Nanobody substitutions against elongation factor P

The starting design was a 116-residue nanobody that sat against elongation factor P from Alphaproteobacteria, using all three CDR loops and part of its framework. The structures were modelled, so every effect on binding is a prediction rather than a measurement.

Target sequence: MTHKTALLAACGLALFGAQAAHADDARDRIGTLPQGRYECGLPGDATGRAWVVDPAYNFTISSASRYISAEGKGTYLMTGRDVIFTRGPMKNMRMRRHASGLLQQVNAEGELGRLRCHRVGD

Starting binder: QVQLQESGGGLVQAGGSLRLSCVASGRIFSLEMNVWFRQAPGKERKFVAAIDEEDTFYAESVKGRFTISRDNAKNTVHLQMNSLKPEDTAVYYCHSLDDENDTEYWGKGTQVTVSS

In silico complex, binder last:
């Protein structure tokens, strides 16, 4: 069995290599979410609304690992560019933090979803 | 009163290893997620590793080199750091959150310095 996955390793190295390193370095500087309230929502529908807030997903970041939502409190981690909710009502949710600070849901397959969150205040 | 105490830091050459420990006093450490953060001079504090029950989590920059573990009987969390690099130089902080009292606990930090 030949493991001639040098192309796959190169693709994997490229994801960990120069270009992935640049993106990871920039996002790796932010080790916790900024404290404050976050609103989450979905892109608008054909009726012309650009953004539809879904309050069920709203949360507040109150410390280096604490979040609070209407349904209770829990914990989170930033593991580079991703936010992982580890306890509480949002447990197992995963979000990708973009350079702008926007959070976007990531499903179990690693695909970006429609739900987006952003910080709106204290 | 709960206190977290880190130990095991020091000066080491690149490629070397250190084992950090965080001992909790006063309360049950194992009921919470336990987290290691680090802060290099002039930089923001960054996540390193966390353990919650059987689940472990690692920053991408340390995955494969660092291993977090917990000894519930001794109320202690460990961070085994192998293949150390100069960019691992930082003060390492142990963090825990008491869910019952909504109280955040931090250790005083332990310095890790990796020379080239």

Numbering runs sequentially along each chain, without an antibody scheme. The binder's Met33, Val35, Phe47, Ala50 and Phe57 gathered around Leu77 on a target strand. Nearby, binder Asp52 paired with target Arg87, and binder Asp99 and Asp102 with target Arg66. Each trial modified the best binder so far, called the parent.

Trial 1 put tryptophan in place of Leu31, isoleucine in place of Ala50 and glutamate in place of Asp99. Predicted binding dropped sharply. The original residues had met target Arg87, Leu77 and Arg66, respectively, but the variant could not be placed reliably. All three side chains grew, so crowding is plausible.

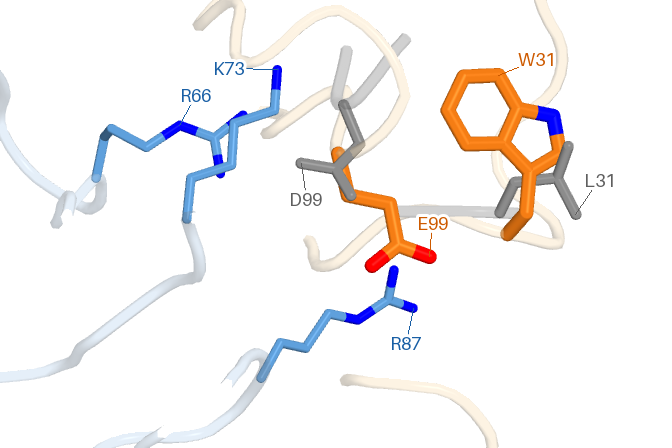
Binder substitutions Asp99 to glutamate and Leu31 to tryptophan, with old side chains gray, new ones orange, and target Arg66, Lys73 and Arg87 blue. Here and below, any dashes link polar atoms that lie close in one sampled model; the text goes by what most predictions agree on, which may be fewer bonds.

Trial 2 introduced aspartate in place of Glu32, glutamine in place of Met33 and valine in place of Asp52. This increased predicted affinity, and the variant became the parent. Asp32 formed a salt bridge with target Arg87, while Val52 exchanged its predecessor's bridge for packing against target Thr86 and Arg87. Where methionine had only packed, Gln33 hydrogen-bonded to target Thr75, Thr86 and the Tyr76 backbone, still touching Leu77. An amide suits those hydroxyls, though the gain belongs to the whole set.

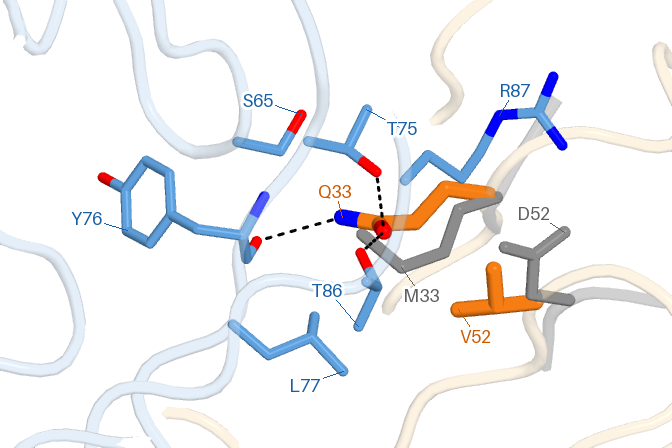
Binder Met33 to glutamine and Asp52 to valine, with target Thr75, Tyr76, Leu77, Thr86 and Arg87.

In trial 3, glutamine in place of Asp32 and arginine in place of Leu97 were a large setback for predicted binding. No dependable pose emerged. The pair removed a charge partner of target Arg87 and put a cation where leucine had touched target Arg66, suggesting an electrostatic cost.

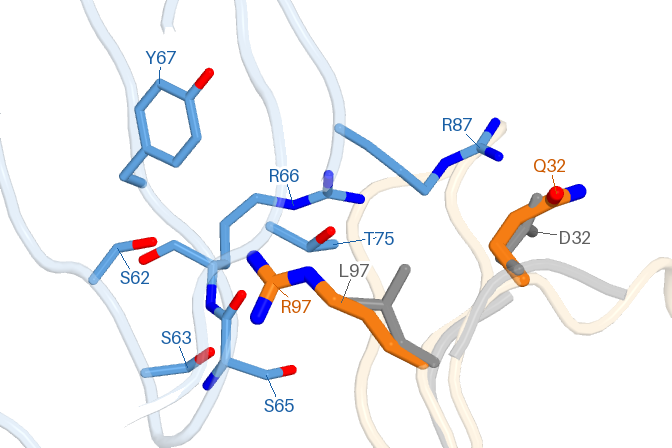
Binder Leu97 to arginine and Asp32 to glutamine, with target Ser65, Arg66, Thr75 and Arg87.

Trial 4, with aspartate in place of Glu53 and tyrosine in place of Leu97, was predicted to bind far more tightly, and both were carried forward. Asp53 kept the salt bridge to target Arg87, and Tyr97 lay against target Ser65 and Thr75. The binder shifted, giving up some framework packing while its Asp55 reached target Lys91 and its Asp99 gained a backbone hydrogen bond with target Arg66. The benefit may have come from this reseating.

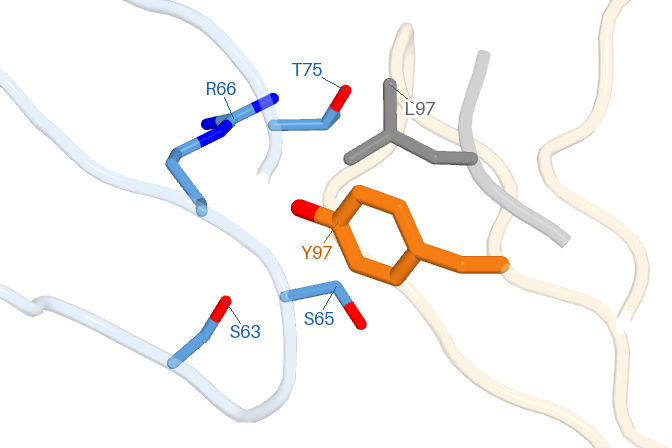
Binder Leu97 to tyrosine, with target Ser63, Ser65, Arg66 and Thr75.

The trial 5 variant carried tyrosine in place of Asp32, tryptophan in place of Gln33 and glutamate in place of Asp102. It was predicted to bind much worse, and its placement was uncertain. The parent's Asp32 only grazed target Arg87 by now, but Gln33 retained its hydrogen bonds, which a bulky indole could hardly reproduce.

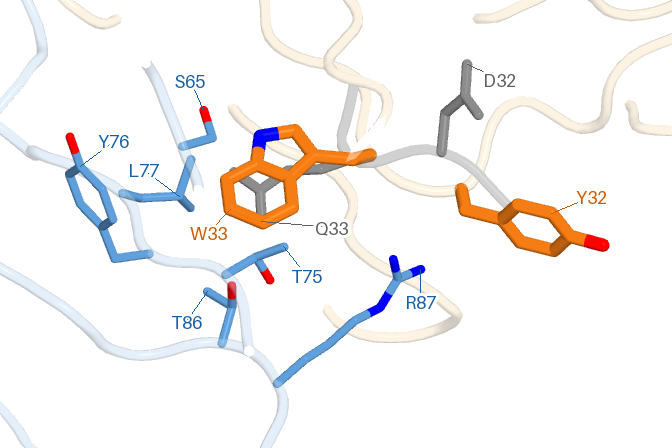
Binder Gln33 to tryptophan and Asp32 to tyrosine, with target Thr75, Leu77, Thr86 and Arg87.

Trial 6 used asparagine in place of Gln33, methionine in place of Phe57 and phenylalanine in place of Tyr97. Computed binding was much weaker, with no trustworthy pose. A shorter amide might miss the target threonines, and methionine might cover target Leu77, Ile84 and Thr86 less well than a ring, but the effects cannot be separated.

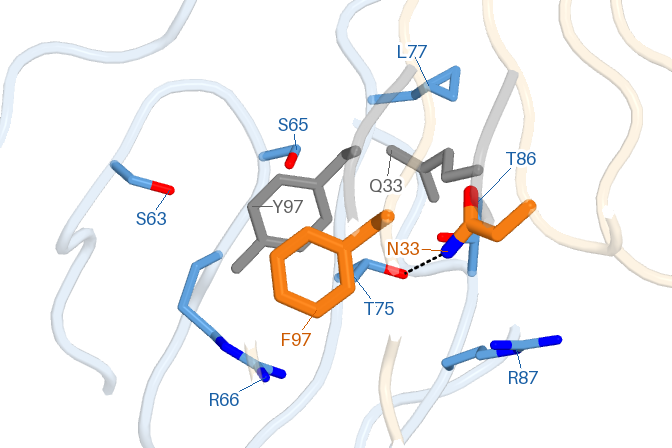
Binder Tyr97 to phenylalanine and Gln33 to asparagine, with target Ser65, Thr75, Leu77 and Thr86.

Given arginine in place of Tyr97 and threonine in place of Asp102 in trial 7, predicted binding fell steeply. In a shifted pose, Arg97 only brushed the target. Thr102 rested on target Ala64, without aspartate's bonds to target Ser63 and Arg66. Both changes made CDR3 less negative, probably a poor match for that arginine.

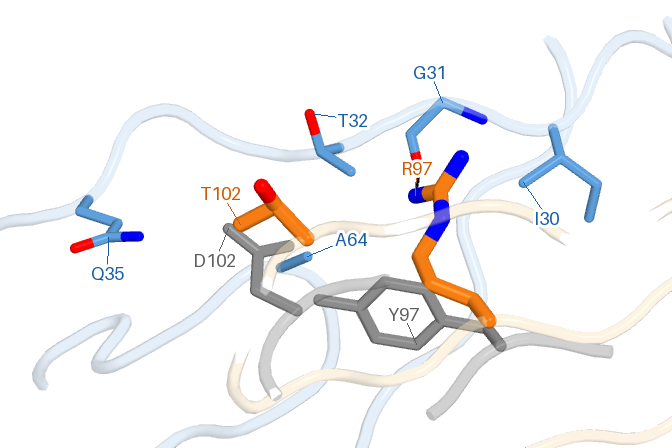
Binder Tyr97 to arginine and Asp102 to threonine, with target Ile30, Gly31, Thr32 and Ala64.

Trial 8 introduced arginine in place of Val52, tyrosine in place of Asp55 and serine in place of Asp102, greatly decreasing predicted affinity. Arg52 hydrogen-bonded to target Thr75 but brought its positive charge close to target Arg87. Binder positions 53, 55, 99 and 102 all lost salt bridges, which points to spoiled charge pairing.

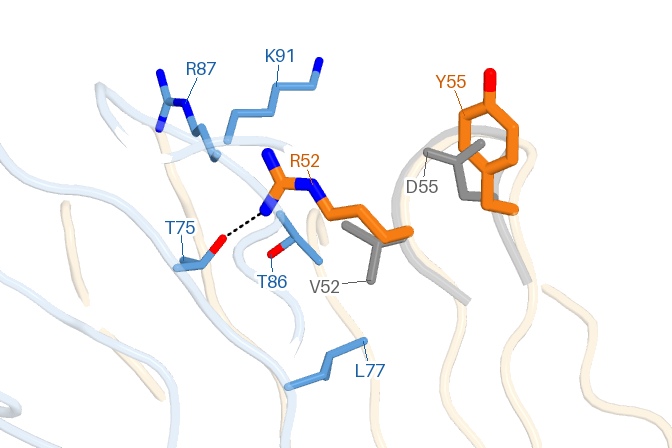
Binder Val52 to arginine and Asp55 to tyrosine, with target Thr75, Thr86, Arg87 and Lys91.

In trial 9, arginine in place of Gln33 and tyrosine in place of Glu100 were a major setback for computed binding. The complex could not be modelled with confidence. Glu100 had scarcely met target Arg66, so losing glutamine's hydrogen bonds seems the likelier cause.

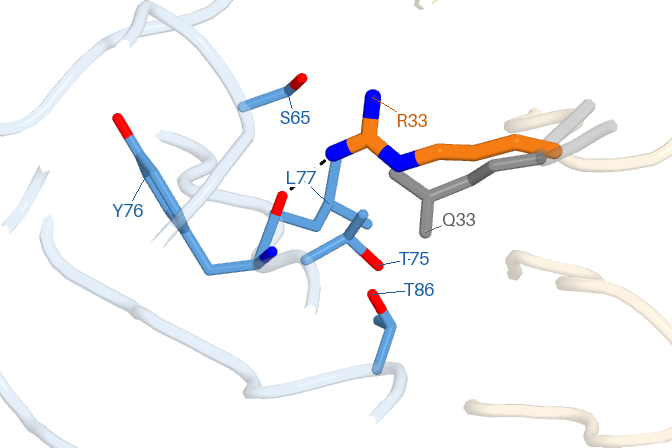
Binder Gln33 to arginine, with target Thr75, Tyr76, Leu77 and Thr86.

Trial 10, with arginine in place of Glu104, was expected to bind far more loosely than the parent. Glutamate had made little contact, whereas arginine reached target Ile30 and hydrogen-bonded to target Ser65 and the Ala64 backbone. However, the binder moved, and its Ala50 and Phe57 left target Leu77. The new bonds apparently did not repay that disturbance.

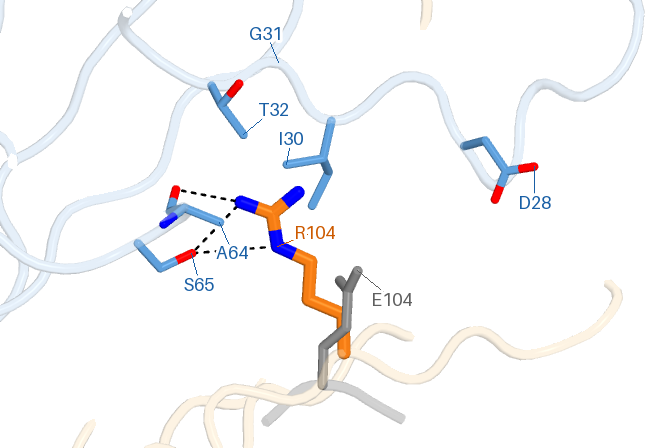
Binder Glu104 to arginine, with target Ile30, Ala64 and Ser65.

The trial 11 variant, with asparagine in place of Asp53, was predicted to bind far worse. It had no reliable pose. Asparagine keeps aspartate's size without its charge, so this single substitution suggests that the salt bridge to target Arg87 mattered greatly.

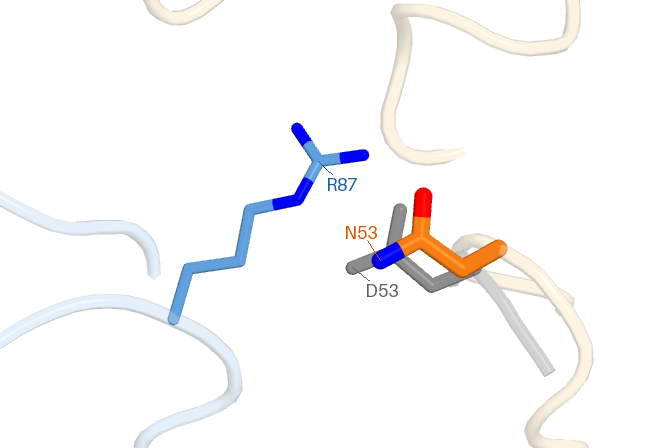
Binder Asp53 to asparagine, with target Arg87.

With lysine in place of Ala50 in trial 12, modelled binding was much weaker. Alanine's methyl group had sat against target Leu77, where a long, charged chain probably finds neither room nor a partner. No convincing pose was available to confirm this.

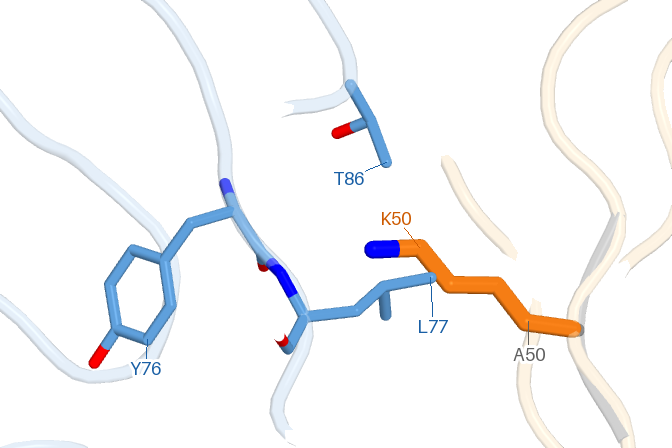
Binder Ala50 to lysine, with target Tyr76, Leu77 and Thr86.

Trial 13 put tyrosine in place of Asp53 and glutamate in place of Asp102, and predicted binding dropped heavily. Tyr53 hydrogen-bonded to target Arg87 but could not pair with its charge. The longer Glu102 bridged to target Lys73 instead of Arg66, and the shifted binder lost its link to target Lys91. The replacement contacts were apparently poor compensation.

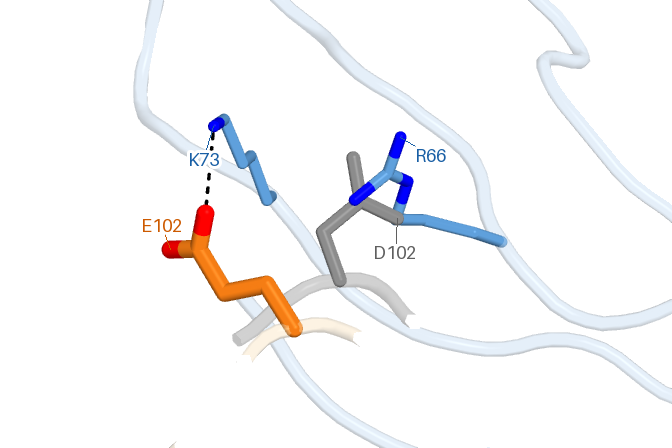
Binder Asp102 to glutamate, with target Arg66 and Lys73.

Introducing asparagine in place of Leu31 in trial 14 increased predicted affinity, making this the new parent. Both residues made the same backbone hydrogen bond with target Arg87, so the contacts do not explain the gain.

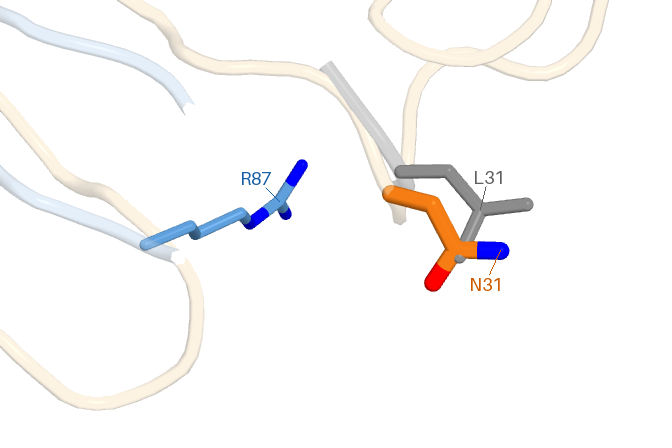
Binder Leu31 to asparagine, with target Arg87.

In trial 15, leucine in place of Asp99 was a setback for predicted binding. Aspartate had bridged both target Arg66 and Arg87. In the shifted pose, leucine lay along target Lys73, Gly74 and Thr75, packing that was presumably worth less than an acid between two arginines.

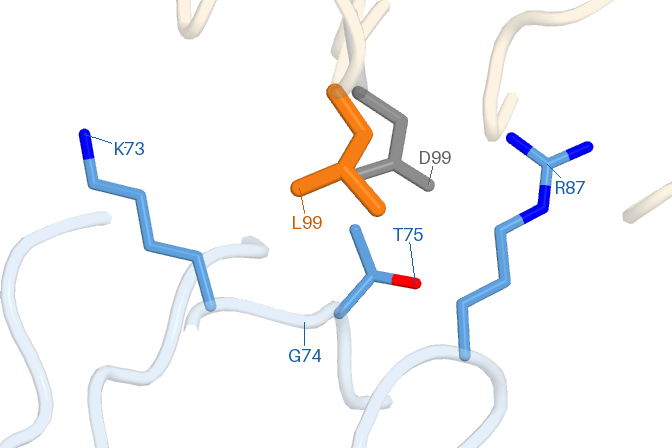
Binder Asp99 to leucine, with target Lys73, Gly74, Thr75 and Arg87.

Trial 16 combined arginine in place of Ser30, aspartate in place of Glu54 and leucine in place of Asp99. It was expected to bind more loosely than the parent. Binder positions 30 and 54 had no lasting target contact before or after. Leu99 gained a backbone hydrogen bond with target Lys73 but again forfeited the salt bridges, the likeliest cost.

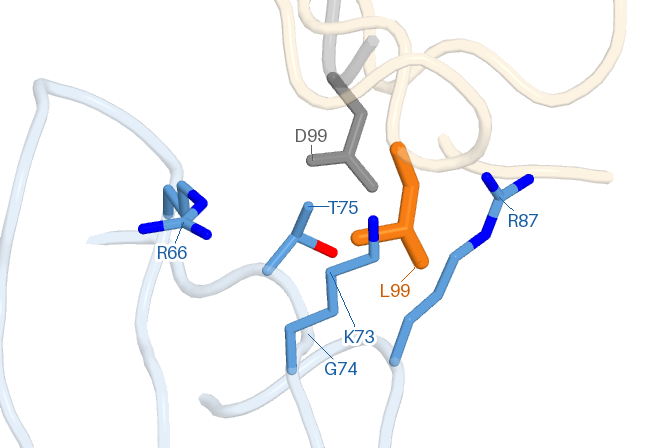
Binder Asp99 to leucine, with target Arg66, Lys73, Gly74 and Arg87.

The trial 17 variant, with arginine in place of Ser30 and leucine in place of Asp99, was predicted to bind far worse. Leu99 again traded charge pairing for packing, and Arg30 found no steady partner. The contacts leave unexplained why this loss exceeded the previous two.

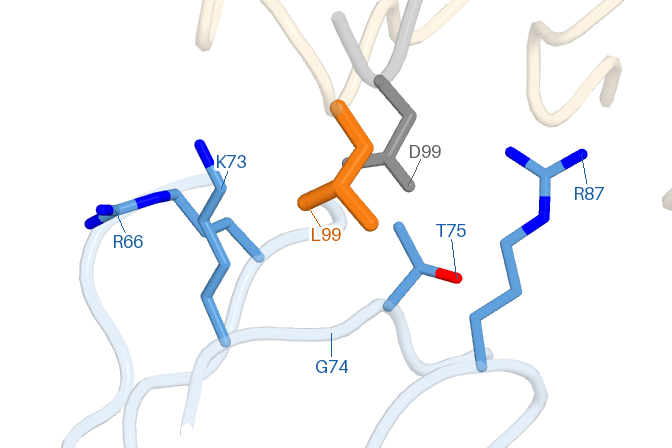
Binder Asp99 to leucine, with target Arg66, Lys73, Thr75 and Arg87.

The best design was that of trial 14, predicted to bind far better than the start, with a confidently modelled interface. It carried Asn31, Asp32, Gln33, Val52, Asp53 and Tyr97.

Final binder: QVQLQESGGGLVQAGGSLRLSCVASGRIFSNDQNVWFRQAPGKERKFVAAIVDEDTFYAESVKGRFTISRDNAKNTVHLQMNSLKPEDTAVYYCHSYDDENDTEYWGKGTQVTVSS

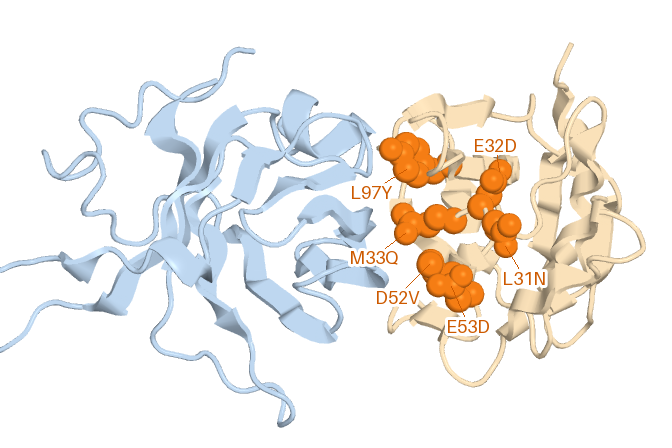
The final complex, with the target pale blue, the binder pale orange and side chains that differ from the start as orange spheres.

The predictions favor a binder that covers target Leu77 with nonpolar side chains, here Phe47, a small Ala50 and Phe57, and meets the surrounding basic residues with acids. Single substitutions support binder Asp53 facing target Arg87, and binder Asp99 between target Arg66 and Arg87. They also favor asparagine over leucine at binder position 31. Evidence for the binder's hydrogen-bonding Gln33, compact Val52, aromatic Tyr97 and acidic Asp32, Asp55 and Asp102 comes only from combined changes.

The predictions disfavor neutralizing binder Asp53 or Asp99, and probably adding bulk at positions 33 and 50. Every variant that introduced arginine or lysine fared worse, even when it made new contacts, so positive charge is best kept off this face of the binder.